# Editing a minibinder against a bacterial DUF6841 protein

The target, a bacterial DUF6841 domain-containing protein: MKHPDRTTLLATLLLTISVSLLSNAPAAGQELSAAQTALIEAQAQRHVERYYNFYYERNPEALSTEIFTLPWYTLGANGITARSTEAENLAFFSSAIAGLLDRGWDKSTFRTKTVCVLNAGSAIVSGTNTRSRADGSIMSVGGVSYMLGTTSEGWRIFSFASHPPDKLLDCADG

The starting binder, 63 residues long: SSNRKLSKEEKEQIKIALRRFLEEHGFDEKYYEMFKKFLEKVKTVDELVDFAEKVVDYLLKQQ

Predicted starting complex, target first:
């Protein structure tokens, strides 16, 4: 077998596990089992954590290639912005990190409020982004809701919307 | 949630999936026997994701 990369091989293993759990679920066909839902929640949340970790590492190359679909979208108050290529992503994240550092930023911390599993291949992760300085002082607290889906290379963020922290999504548990 | 515990029945299905995955990727039965022992210690869905990552990392080192 040729060398699939880590992400592809992991996505394949987790998909195989998920399918096995579905085949033992009630015959509804489109309903997820509790185990499948929990597995999707874990994967979606871990992918958002990877995103924040790459920012902490100041790694715009990983941000540009490993986190998002191409294209991907920001849903802002003034409309939708798209980035369609790895080069656009690299420029975007390089500029974002530089701008944050210029303002005294040290790290962003995401705290998940909820993971809303929509179907076997999509989820929304909603929570707060706290930006802090090296001395621990708080620069900002905002809400953000990420829409994720599966691709041949695993989970990716398709879009997100930044919003006030009191607008976090709430969906049924489990 | 990711802290959800896996039932005995769910762990049996996961063993089947693991064996199928290994077979489809050309890995010898000895890999299944080894990983099965570790899977038996997995209790929660979050631990299952950790397990899957460790399986993949181990297999990549074998190439």
């Amino acid at each position: 077998m040729k060398h699939p990369d880590r992400t592809t091989l992991l996505a394949t293993l987790l998909l195989t596990i998920s399918v096995s759990l579905l085949s033992n679920a009630p015959a509804a066909g489109q309903e997820l089992s509790a185990a499948q839902t929990a597995l999707i929640e874990a994967q979606a949340q871990r992918h958002v954590e990877r995103y924040y970790n790459f920012y902490y590492e100041r790694n715009p190359e990983a941000l540009s290639t490993e986190i998002f679909t191409l294209p991907w979208y920001t849903l802002g108050a003034n409309g939708i912005t798209a980035r369609s290529t790895e080069a656009e992503n690299l420029a975007f994240f390089s500029s974002a990190i530089a701008g944050l550092l210029d303002r005294g930023w040290d790290k962003s911390t995401f705290r998940t409020k909820t993971v809303c599993v929509l179907n076997a291949g999509s989820a929304i992760v909603s929570g707060t982004n706290t930006r802090s300085r090296a001395d621990g002082s708080i620069m900002s607290v905002g809400g953000v809701s990420y829409m994720l889906g599966t691709t041949s290379e695993g989970w990716r963020i398709f879009s997100f919307a930044s919003h006030p922290p009191d607008k976090l999504l709430d969906c049924a548990d489990g | 949630s990711s802290n959800r515990k896996l039932s005995k029945e769910e762990k049996e299905q996961i063993k089947i999936a693991l064996r199928r995955f290994l077979e489809e990727h050309g890995f010898d039965e000895k890999y299944y026997e080894m990983f099965k022992k570790f899977l038996e210690k997995v209790k929660t869905v979050d631990e299952l994701v950790d397990f899957a990552e460790k399986v993949v990392d181990y297999l990549l080192k074998q190439q």

The site is mostly helical. Target L9, L10, L13, L14, I17 and L21 form a hydrophobic stripe, joined by target A34, A35, A38, L39 and A42, while target R6 and R46 supply positive charge. The binder meets them with helices 1 and 3 and its terminal loops.

Every structure and binding effect here is computed, not measured. Each mutant is built on and compared with the working design, the best so far. Residues belong to the binder unless marked as the target's.

## F to L at position 21, L to Q at 60, Q to A at 63

F21 rests against target L9, T12 and L13, L60 meets target R6 and L9, and Q63 hydrogen-bonds to target H3. In the model, these edits render the binder far less sticky. No reliable pose emerges, perhaps because hydrophobic cover around target L9 shrinks.

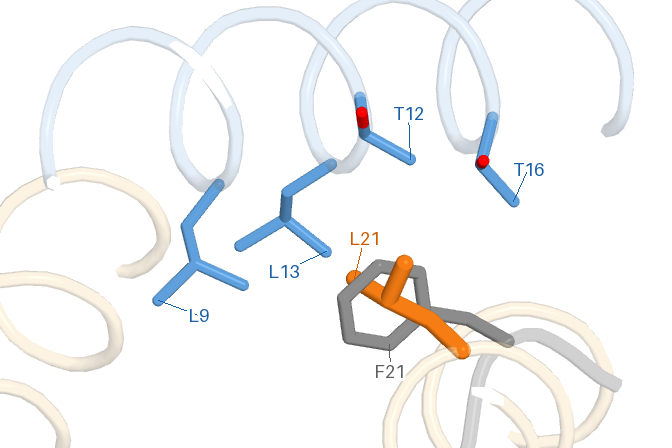
F to L at position 21 (old side chain gray, new orange) beside target L9, T12, L13 and T16 (blue). In every panel, a dashed line is a polar contact in that particular model; the text follows the consensus of the predictions, so the two can differ.

## S to V at position 2, F to M at 21, H to G at 25

S2 touches target A42, while F21 and H25, in helix 1, share target L9. Predicted binding after these edits: reduced. M21 keeps only target L13, and V2 and G25 make no lasting contact, suggesting that lost packing is the cost.

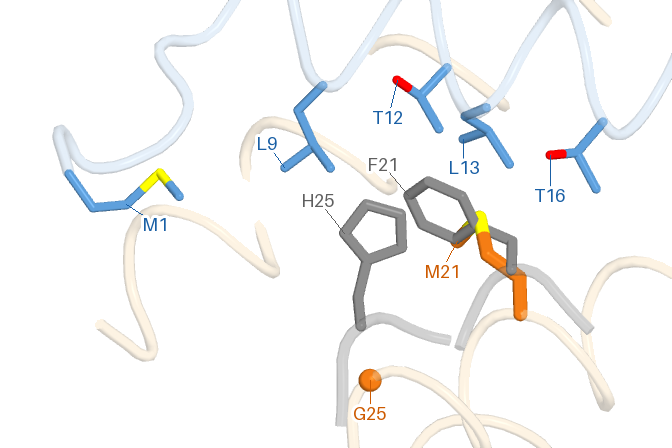
F to M at position 21 and H to G at 25, near target L9 and L13.

## H to Y at position 25, A to V at 52, E to D at 53

H25 touches target L9. In helix 3, A52 faces target L13 and L14, and E53 salt-bridges target R46. Here's what the edits do: they sharply lower predicted affinity. The binder cannot be placed confidently; valine may crowd the stripe, or aspartate may fall short.

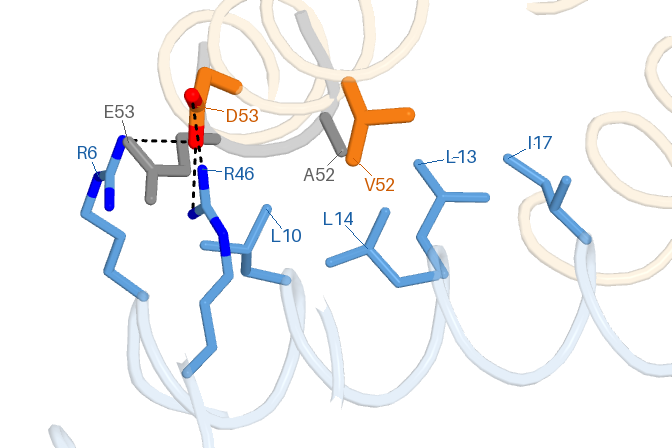
A to V at position 52 and E to D at 53, near target L13, L14 and R46.

## Q to P at position 13, I to Y at 14

Q13 grazes target S20, and I14 lies against target I17 and L21. This pair makes the modelled binder much less sticky. Its pose is uncertain. Proline may disrupt helix 1, and tyrosine may be too bulky.

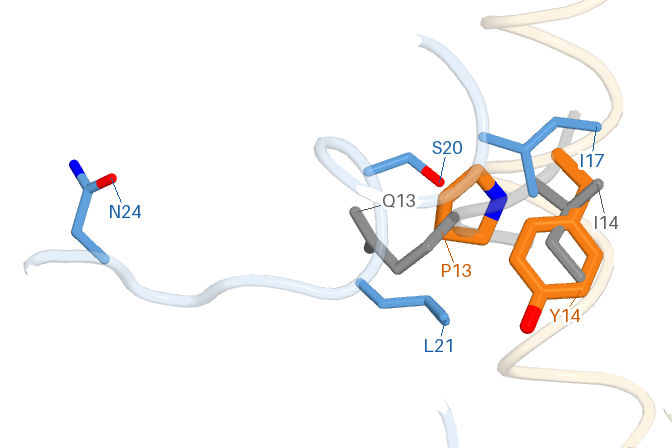
Q to P at position 13 and I to Y at 14, near target I17, S20 and L21.

## Q to M at position 63

The terminal Q63 hydrogen-bonds to target H3. Predicted binding after this edit: about unchanged. M63 only brushes target P4 and L9, so the hydrogen bond seems dispensable. The starting sequence remains the working design.

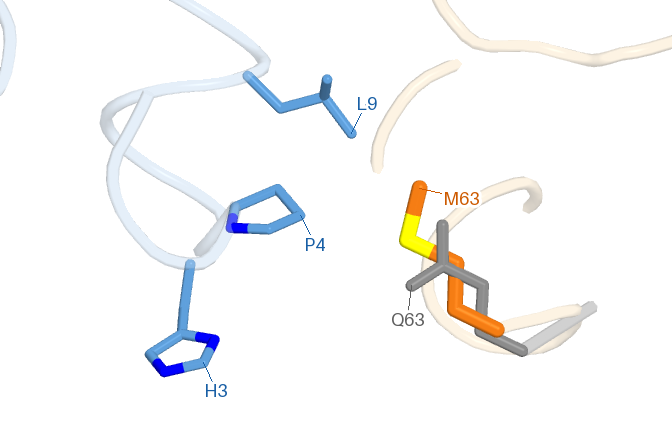
Q to M at position 63, near target H3, P4 and L9.

## F to I at position 21, V to I at 45

F21 covers target L9, T12 and L13, and V45, in helix 3, meets target A38 and L39. Together, the edits lower predicted affinity. I45 keeps both partners, but I21 trades target L9 and T12 for target T16, possibly lacking the ring's reach.

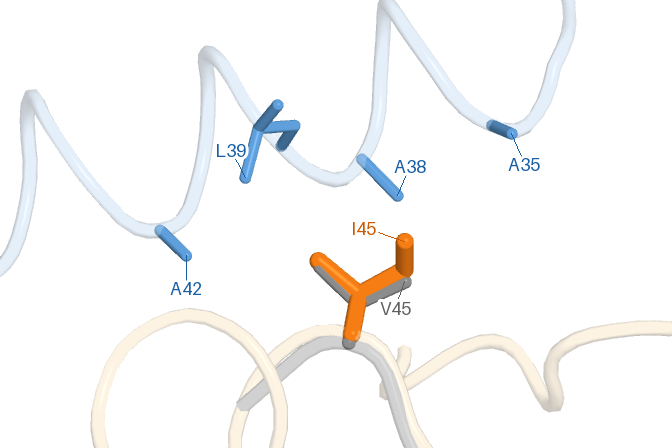
V to I at position 45, near target A38 and L39.

## E to K at position 10, D to A at 57

E10, in helix 1, touches target L21, and D57 salt-bridges target R6. The model finds this mutant far less sticky. No dependable pose is found; losing two acids and adding a base plausibly suits this arginine-bearing site poorly.

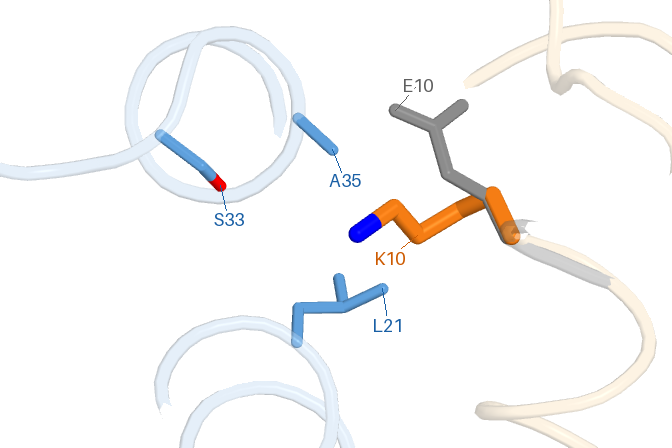
E to K at position 10, overlaid on the working design's pose near target L21, S33 and A35.

## V to I at position 45, V to T at 56

V45 contacts target A38 and L39; further along helix 3, V56 contacts target R6, L9 and L10. Predicted binding after these edits: improved, making this the working design. Both new residues keep the same partners, so the contacts do not explain the gain.

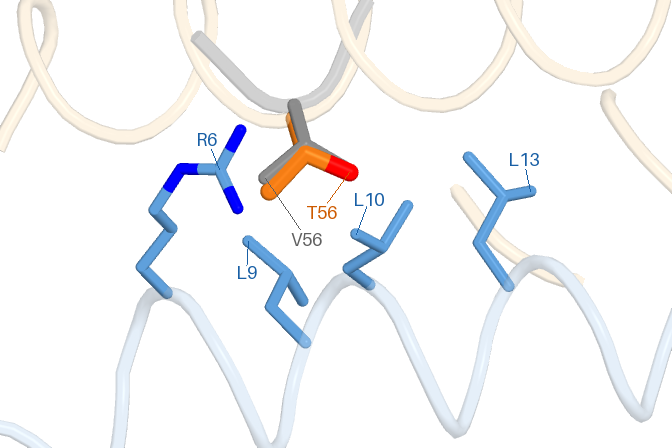
V to T at position 56, near target R6, L9 and L10.

## M to K at position 34, V to L at 49, Q to M at 63

V49, in helix 3, touches only target R46. M34, in helix 2, has no stable target contact, nor by now does Q63. Here's what the edits do: they raise predicted affinity, and all three carry forward.

L49 reaches target L14, L39, A42, Q43 and R46. M63 meets target L9, K34 stays off the interface, and E53 gains a salt bridge to target R6. Leucine plausibly fills space between the target's helices, though its share is not isolated.

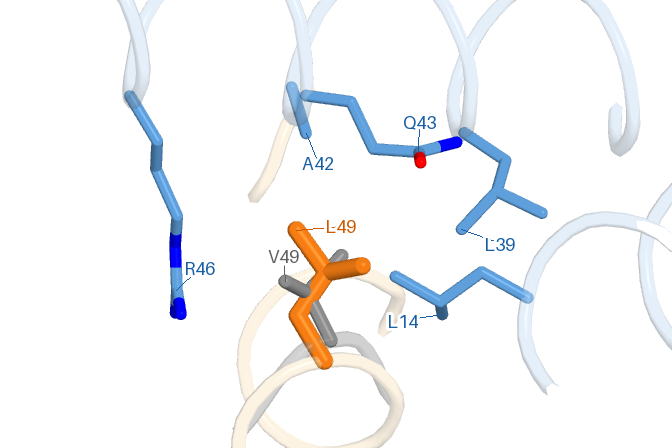
V to L at position 49, among target L14, L39, A42, Q43 and R46.

## T to V at position 56

T56 now sits against target L9 and L10. Reverting it leaves the modelled binder about as sticky as before, so T56 stays. V56 also touches target R6, but these similarly shaped side chains appear interchangeable, hinting that I45 drove the earlier gain.

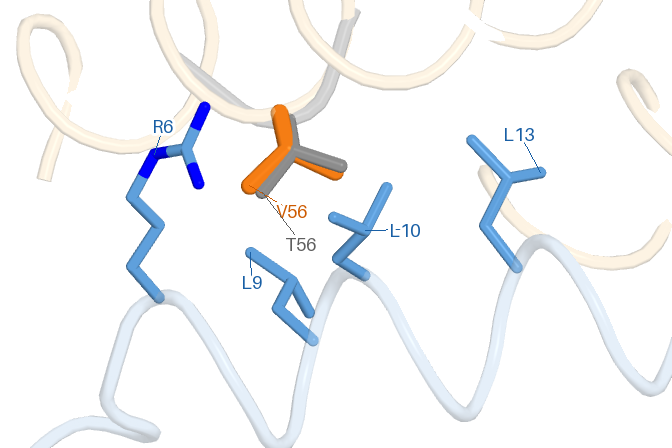
T to V at position 56, near target R6, L9 and L10.

## S to Y at position 1, D to Q at 46, L to D at 49

S1 skims target A38 and E41, D46 salt-bridges target R46, and L49 nestles by target L14 and L39. Predicted binding after these edits: greatly reduced. No trustworthy pose results. Burying a charge among leucines is probably costly, and glutamine cannot form the salt bridge.

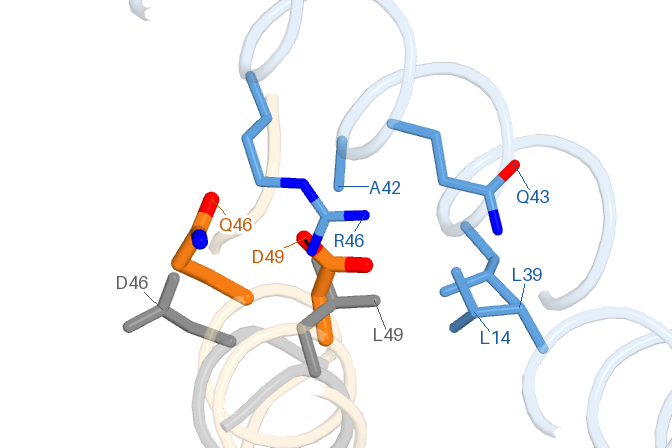
D to Q at position 46 and L to D at 49, near target L14, L39 and R46.

## R to Y at position 4

R4, in the opening loop, lies over target A34, A35 and A38. This single edit raises predicted affinity and joins the working design. Y4 touches the same alanines; an uncharged ring probably suits their methyl groups better than arginine does.

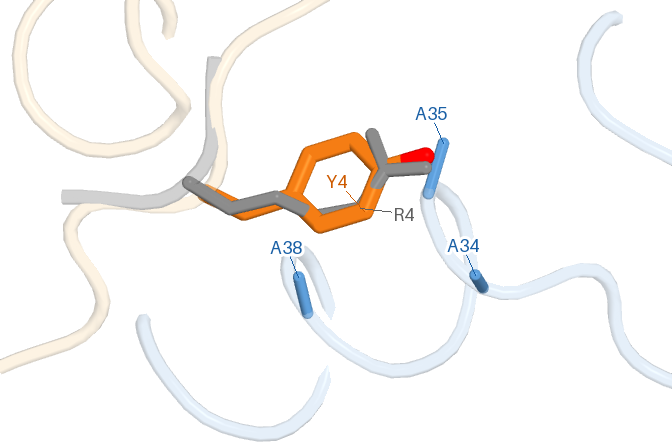
R to Y at position 4, over target A34, A35 and A38.

## Y to H at position 4, L to V at 6, A to R at 17

Y4 covers the alanine patch, L6 grazes target A35, and A17 fits against target T16 and I17. In the model, the edits render the binder far less sticky. H4 keeps the patch, V6 loses touch, and R17 moves to target V19 and S20. I14 loses target L21, suggesting that the long arginine displaces helix 1.

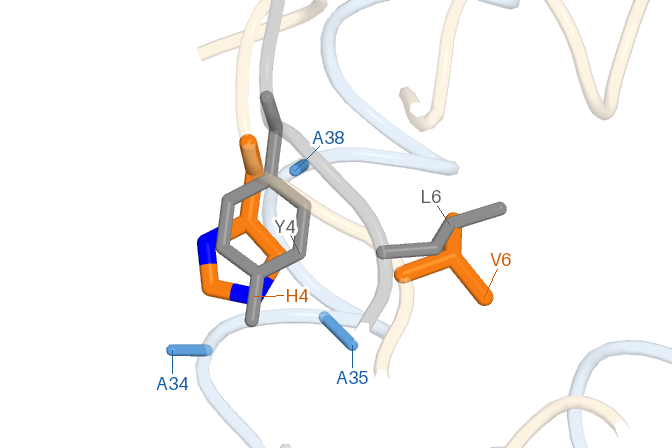
Y to H at position 4 and L to V at 6, near target A34, A35 and A38.

## I to F at position 14, I to V at 45

I14 touches target I17 and L21, and I45 touches target A38 and L39. Predicted binding after this pair: reduced. F14 loses target L21, while V45 keeps both partners. A poorly fitting ring or looser valine packing could be responsible.

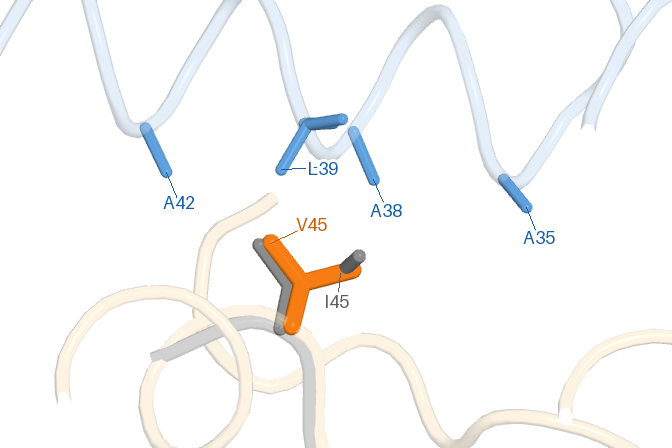
I to V at position 45, near target A38 and L39.

## L to F at position 49

L49 spans target L14, L39, A42, Q43 and R46. Here's what this edit alone does: it greatly lowers predicted affinity. F49 loses target L39 and A42, suggesting that the rigid ring cannot settle where leucine does.

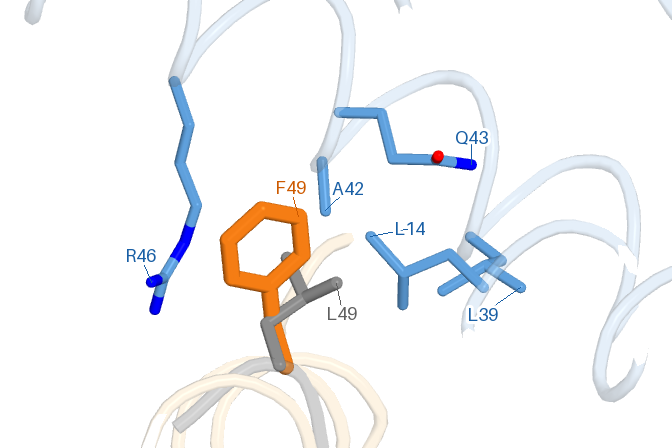
L to F at position 49, among target L14, L39, A42, Q43 and R46.

## Y to W at position 4, D to E at 57, M to Y at 63

Y4 covers the alanines, D57 pairs with target R6, and M63 now touches target P4. These edits leave the modelled binder less sticky. All keep their partners and Y63 adds target H3, but E53 loses its bridge to target R6, perhaps through competition from E57.

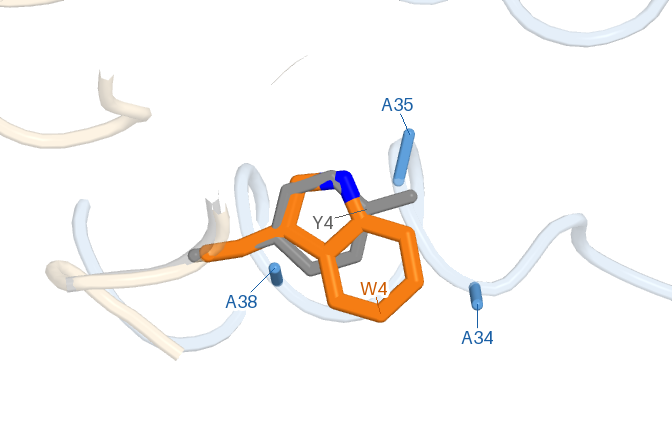
Y to W at position 4, over target A34, A35 and A38.

## D to N at position 50, A to M at 52, E to Q at 53

D50 salt-bridges target R46, A52 faces target L13 and L14, and E53 bridges both target arginines. Predicted binding after these edits: reduced. Those salt bridges vanish, though N50 hydrogen-bonds to target R46. M52 gains target I17 as L48 loses it. Both lost charge and crowding may contribute.

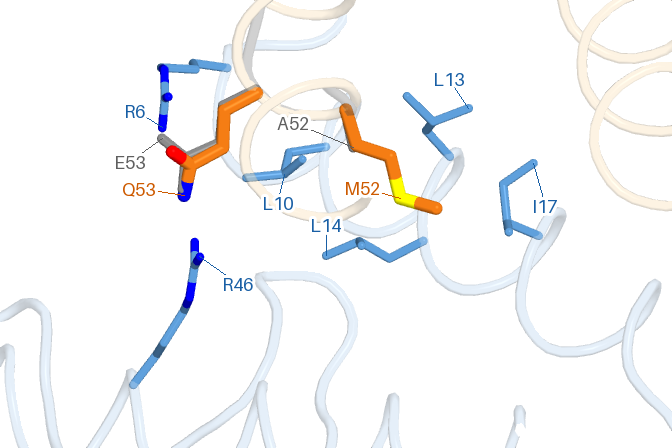
A to M at position 52 and E to Q at 53, near target R6, L13, I17 and R46.

## What this target wants

The best design overall: SSNYKLSKEEKEQIKIALRRFLEEHGFDEKYYEKFKKFLEKVKTIDELLDFAEKVTDYLLKQM

It carries Y4, K34, I45, L49, T56 and M63, and is predicted to bind far better than the start, with a confidently modelled interface.

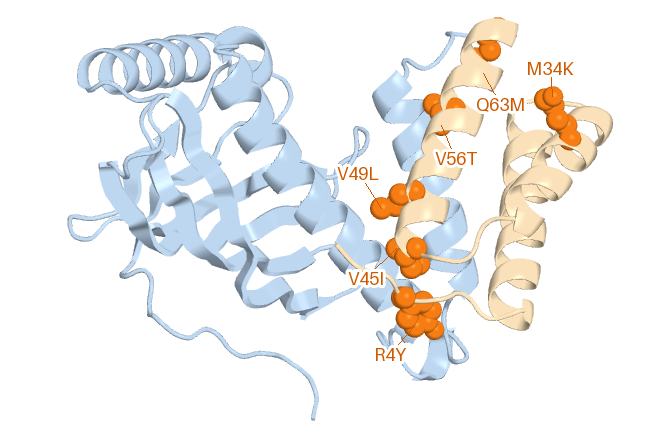
The final complex, with the target pale blue, the binder pale orange and changed side chains as orange spheres.

The predictions favor hydrophobic side chains sized to fit. Single edits give the clearest lessons: leucine over phenylalanine at position 49, and tyrosine over arginine at 4. Combined edits suggest keeping I14, F21 and I45 for packing, with small alanines at 17 and 52 against the stripe.

They also favor acids at positions 46, 50, 53 and 57, facing target R46 and R6. Position 56 accepts valine or threonine, and 63 glutamine or methionine. They argue against charge or a ring at 49, proline within helix 1, bulk at 17 or 52, and neutralizing the acidic face of helix 3.